# Side-chain recognition at the surface of a ToxN/AbiQ toxin

The target is a ToxN/AbiQ family toxin of a type III toxin-antitoxin system from Geotoga petraea.

Target sequence: MYFYRINKNYIDYLRNFDKNVRKKPNRVYIGIVLSLENYNYFVPLSSPKTKHQKMKNNIDFLKIDKGNLGVLNFNNMIPVDKKDLLYIDFSNIQDIKYKNLLINQYRWIDSNKIKIFKKAEKLYNKFIKNELIKNVKERCCNFLLLEDKLEL

Starting minibinder: MTAEELQAASFKFLDEQGLLAETITIEQEEALSPALKAFLREAFPGLSEEVLDELVEDSQFIIVDAYNLKQAPEAFSPDYDDEDDEYDKLAAQ

All structures and binding effects described here are computed, not measured, and the predictions may be mistaken.

## The loop after helix 3

When the binder mutation A75->M is modeled, the stability of the complex is essentially unchanged. Alanine in this loop rests on target M55, while the longer methionine also reaches target K51 and H52. The wider contact brings no evident advantage, and the starting design remains the incumbent, the best design so far.

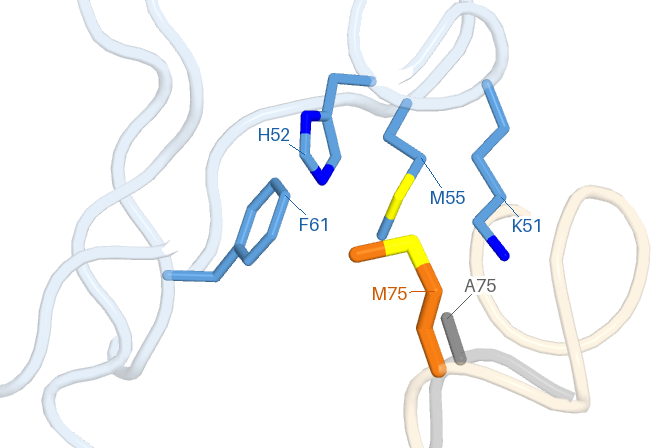
A75->M beside target K51, H52 and M55, with the old side chain gray, the new one orange and target residues blue. These views use one predicted model apiece and draw its polar contacts as dashes; the text goes by what most predictions agree on, which may be fewer bonds.

In silico, the affinity of the double mutant L36->M, A72->Y improves over the incumbent's. Position 36, in helix 2, has no lasting contact with the target as either residue. In the loop, A72 meets only target M55, whereas tyrosine also lies against K51 and K54. Elsewhere, binder A3 settles onto target E131, L132 and I133, and binder D65 loses a hydrogen bond to target N135.

An aromatic ring suits the hydrocarbon stems of lysines, which makes the tyrosine a plausible source of the gain, but neither mutation is tested alone. Both are carried forward.

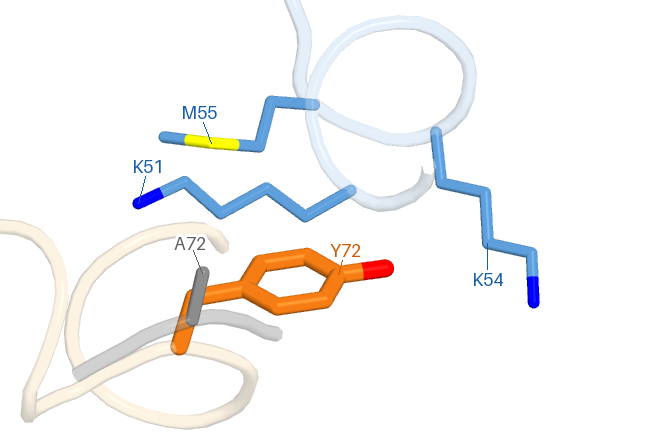
A72->Y with target K51, K54 and M55.

## Helices 3 and 5

The pair F61->L and L90->Y is predicted to weaken binding sharply. In helix 3, leucine touches target N58 and I59, just as phenylalanine does. In helix 5, tyrosine keeps the contact of L90 with target Y98 but exchanges K97 for D95. Binder D65 also loses a hydrogen bond to target N58, and binder A3 and A91 lose some packing. This mutant cannot show which mutation is responsible, and neither is kept.

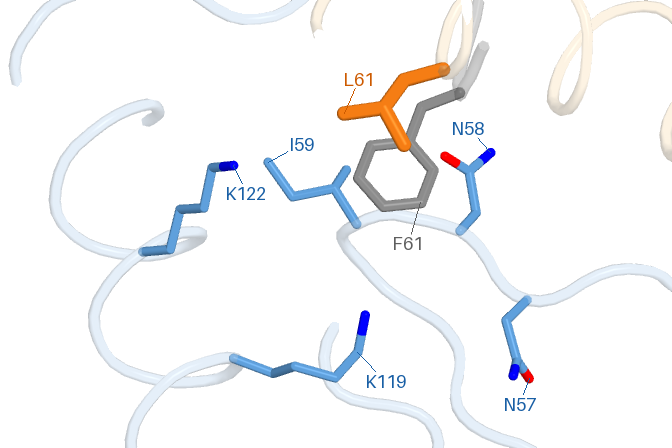
F61->L with target N57, N58 and I59.

When F61->A and L90->V are modeled together, the complex is strongly destabilized. Alanine gives up the ring's packing on target N58 and I59, leaving a backbone hydrogen bond to N58, and valine reaches target Y98 but not K97. Binder D65 regains its bond to target N135, but binder A3 slips off target L132 and I133, and binder D58 loses a salt bridge to target K122. Both side chains shrink, so lost packing is a reasonable explanation. The incumbent stands.

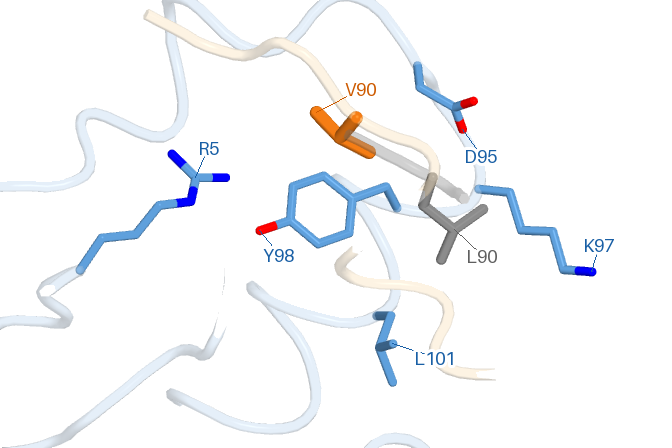
L90->V with target D95, K97, Y98 and L101.

In silico, the affinity of the single mutant F61->L falls far below the incumbent's. Leucine again meets target N58 and I59, and the only contact lost is the distant one between binder L90 and target K97, so the contacts explain little. Perhaps a broad, flat ring covers this patch in a way that a branched chain cannot.

F61 is retained. Since its replacement is enough to cause a large loss, the two preceding mutants leave the preferences of position 90 unresolved.

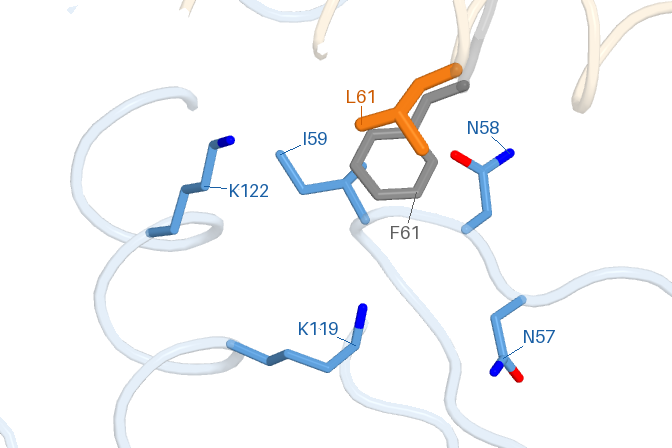
F61->L on its own, beside target N57, N58 and I59.

## Around target I133 and N135

L69->E is predicted to strengthen binding. Leucine at this helix 3 position packs against target N135, and glutamate forms a hydrogen bond with it instead. A carboxylate is a natural partner for an asparagine amide, and the positive charge of nearby target R139 probably helps as well. This mutant becomes the incumbent.

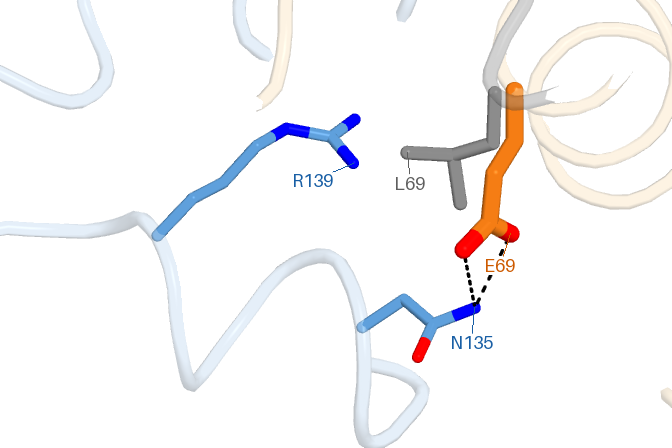
L69->E with target N135 and R139.

Modeling A3->V leaves the complex about as stable as before. Valine in helix 1 lies on the same target residues as alanine, E131, L132 and I133, while binder F76 picks up a contact with target M55. The site appears to accept a slightly larger nonpolar group without rewarding it, so A3 stays.

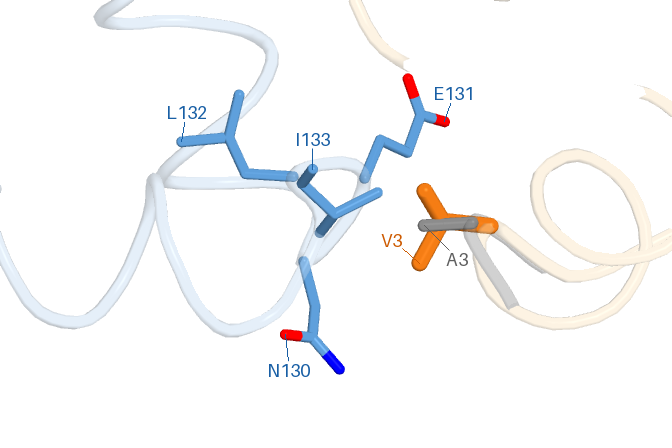
A3->V with target E131, L132 and I133.

The computed affinity of the D65->V mutant declines steeply from the incumbent's. Aspartate in helix 3 forms a hydrogen bond with target N58 and a salt bridge with R139, while also packing on I133. Valine keeps I133 and adds V136, but can make neither polar interaction. Binder N68 also loses its packing on target M55 and K56.

New hydrogen bonds from binder D81 and D82 to target S46 and K24 do not compensate. The likely lesson is that a carboxylate linking two polar partners is worth more here than extra hydrophobic contact. D65 is retained.

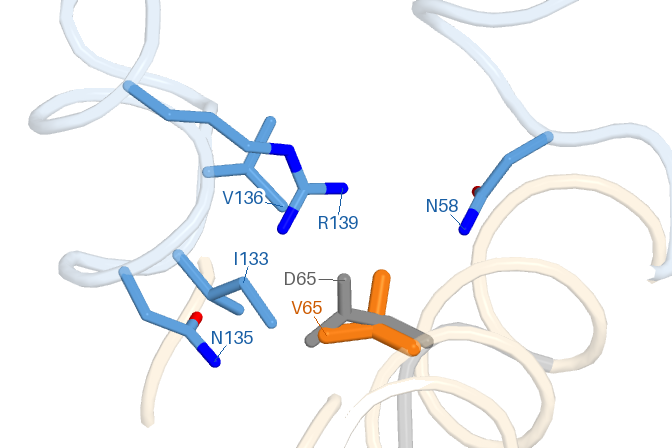
D65->V among target N58, I133, V136 and R139.

Q7->K has no appreciable effect on predicted binding. Both side chains extend from helix 1 to lie against target I133, presumably through their methylene groups, which would make the chemistry of the tip secondary. Polar contacts appear elsewhere, including a salt bridge from binder E74 to target K51, without a net benefit. The mutation is not adopted.

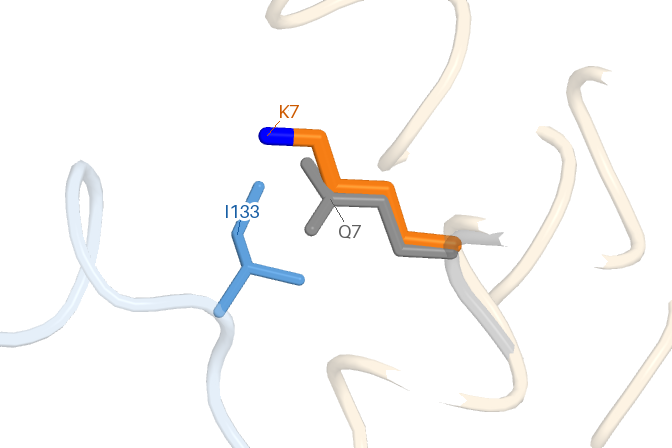
Q7->K beside target I133.

## The loops and flanking helices

When Y80->S and E86->V are modeled together, the complex is about as stable as the incumbent's. In helix 4, tyrosine packs on target R22 and K51, whereas serine only grazes K49 and K51. In helix 5, a backbone hydrogen bond from E86 to target S47 gives way to valine packing on S47 and Y98. Binder N68 loses packing on target K56, and binder E69 its bond to target N135. Either both positions are tolerant or their effects cancel, and neither mutation is kept.

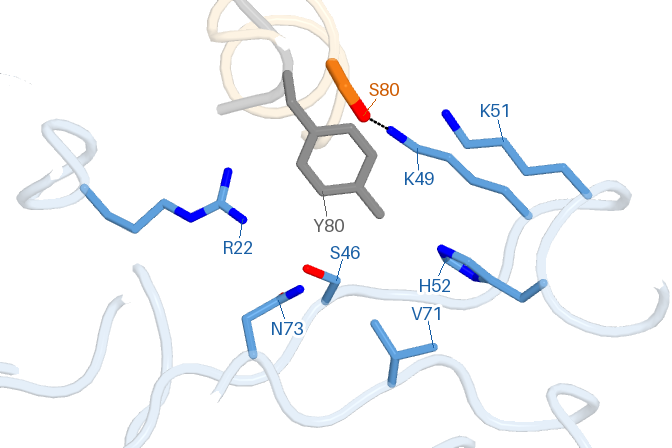
Y80->S with target R22, K49 and K51.

In silico, the I26->D mutant's affinity is on par with the incumbent's. Isoleucine in helix 2 packs against target K56, and aspartate forms a salt bridge with the same residue, while binder D84 gains a contact with target K49. Lysine offers both a nonpolar stem and a charged tip, and trading one kind of contact for the other seems an even exchange here. I26 stays.

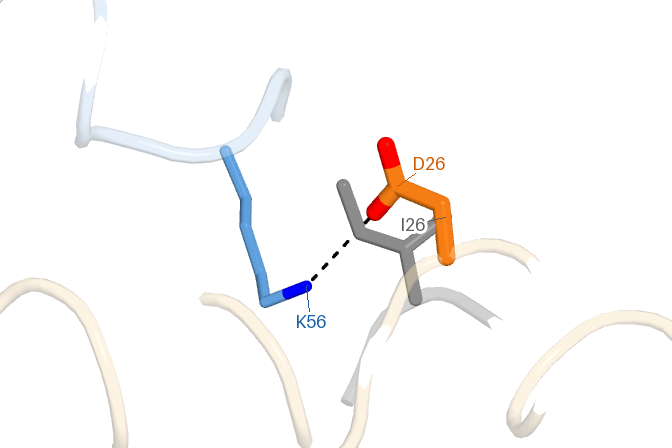
I26->D with target K56.

Combining Y67->K with D85->A greatly weakens predicted binding. Y67 in helix 3 packs on target K56, and the loop residue D85 forms a salt bridge with target R27. Neither replacement holds a lasting contact. Binder N68 also loses its packing on target M55 and K56, although binder D84 gains a hydrogen bond to target S47.

Both mutations make the binder less negative against a surface rich in lysine and arginine, which may contribute to the loss. Their separate costs are unknown, and both are discarded.

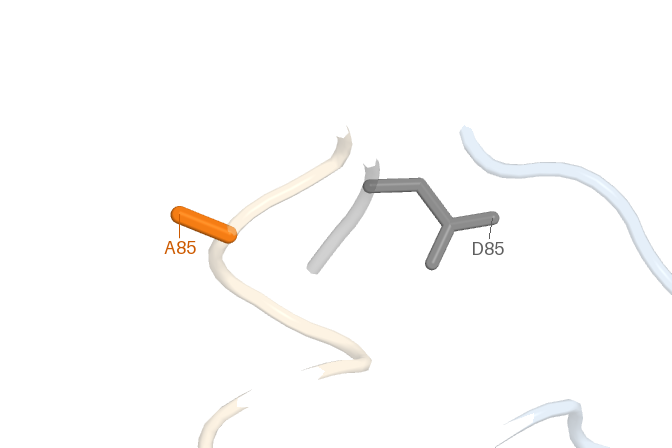
D85->A, with the old binder laid onto the new pose and no target residue close enough to draw.

When A3->K is modeled, the complex is severely destabilized. Alanine nestles against target E131, L132 and I133, but lysine finds no stable partner, not even the acidic E131. Binder Q7 comes away from target I133, and binder I24 and N68 lose contacts with target K56. Given that valine is tolerated, this site in helix 1 probably suits a compact nonpolar group and cannot accommodate a long charged one. A3 is retained.

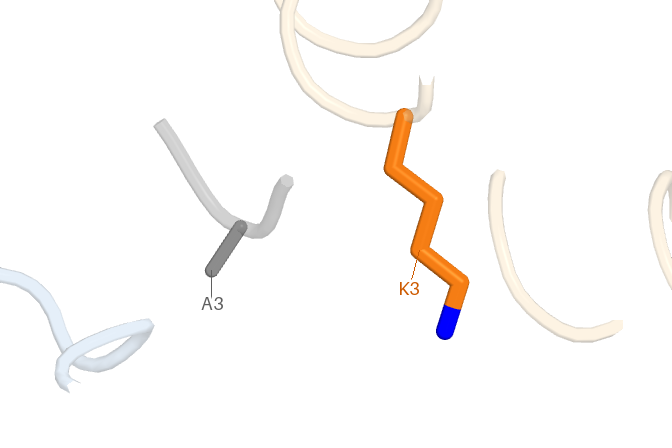
A3->K, with the old binder superimposed on the new pose and no target residue near enough to show.

The computed affinity of the T25->Y, A91->T mutant roughly matches the incumbent's. The loop residue T25 only brushes target K56, and tyrosine makes no lasting contact. In helix 5, A91 is marginally in touch with target N26, whereas threonine forms a hydrogen bond with it and packs on both N26 and Y98. Contacts around target K56 are reshuffled, with binder Q28 joining and binder I26 leaving. The threonine's added interactions yield no net gain in this pairing, and the incumbent is unchanged.

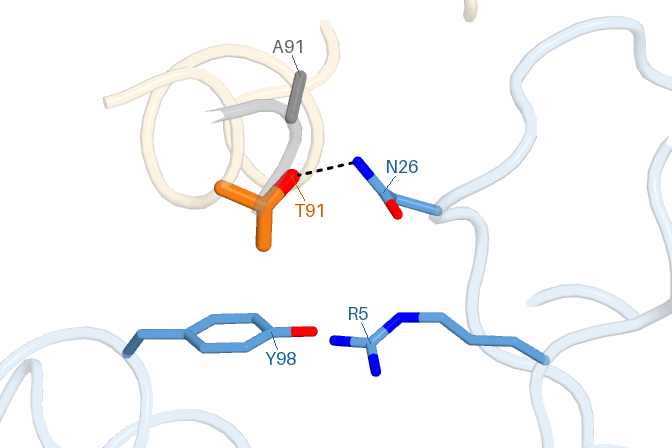
A91->T with target R5, N26 and Y98, the old binder laid onto the new pose.

F76->D is predicted to leave binding much as it is. The phenylalanine, in the loop after helix 3, packs on target R139. Aspartate might seem a good partner for arginine, but it scarcely reaches it. Elsewhere, binder D88 gains a backbone hydrogen bond to target N26, and binder N68 loses packing on target K56. The ring appears dispensable, but the acid offers no advantage, so F76 stays.

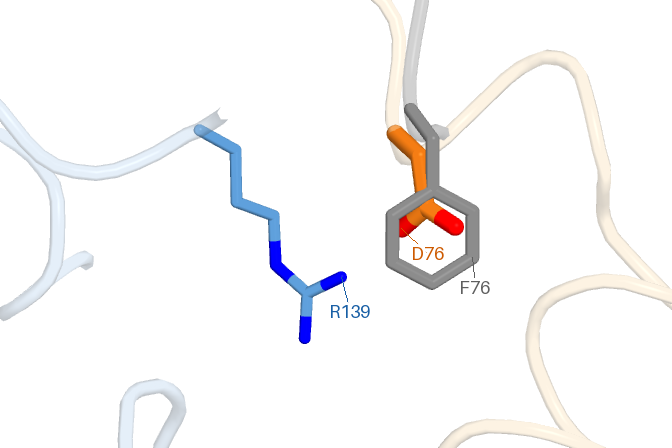
F76->D beside target R139.

## Helix 3 against the target's K56 loop

When V64->S is modeled, the complex is stabilized. Valine packs on target K56 and N58. Serine keeps the K56 contact and forms a hydrogen bond with the backbone of target N57, while binder F61 extends its packing to N57. Binder E69 loses its hydrogen bond to target N135. A small hydroxyl-bearing residue plausibly satisfies an exposed backbone group and lets the helix sit more snugly against the loop. The mutation is carried forward.

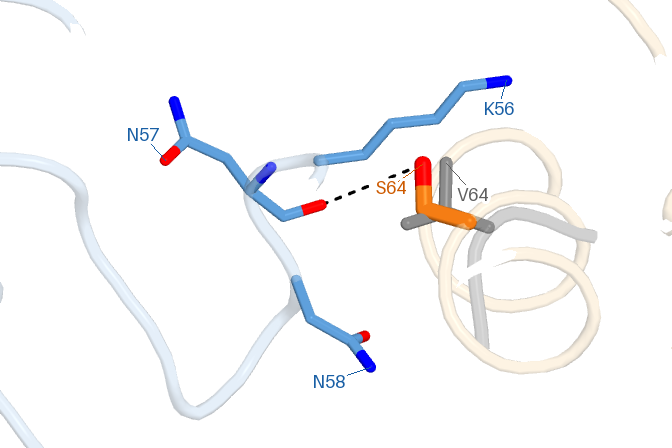
V64->S with target K56, N57 and N58.

## The interface as a whole

The best design overall carries L36->M, V64->S, L69->E and A72->Y. It is predicted to bind far better than the starting design, with a confidently modeled interface.

Final sequence: MTAEELQAASFKFLDEQGLLAETITIEQEEALSPAMKAFLREAFPGLSEEVLDELVEDSQFIISDAYNEKQYPEAFSPDYDDEDDEYDKLAAQ

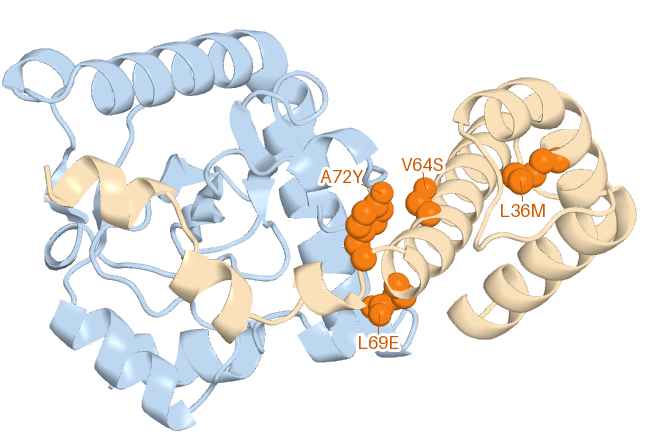
The final complex, with the target pale blue, the binder pale orange and the side chains that differ from the start as orange spheres.

The predictions favor a binder whose helix 3 follows the target from M55 to I59 and presents acids to the neighboring basic residues. The clearest preferences in this helix are for phenylalanine at 61, a small hydrogen-bonding residue at 64, aspartate at 65 between target N58 and R139, and glutamate at 69, which pairs with R139 in the final model. Binder position 3 is best kept small and nonpolar against target E131, L132 and I133.

Tyrosine at binder position 72, beside target K51, K54 and M55, is favored only jointly with M36, and Y67 and D85 are likewise supported only as a pair. Binder Y87 packs on target V28, L45, S46, S47 and L102, and binder E57 and D58 form salt bridges with the target's K122 and K126, but these positions are untested.

The models advise against shrinking the ring at 61, exchanging the acid at 65 for a hydrophobic group, or placing lysine at 3. The mutations tried at binder positions 7, 26, 75 and 76 change little, so a new contact is not in itself a gain in predicted affinity.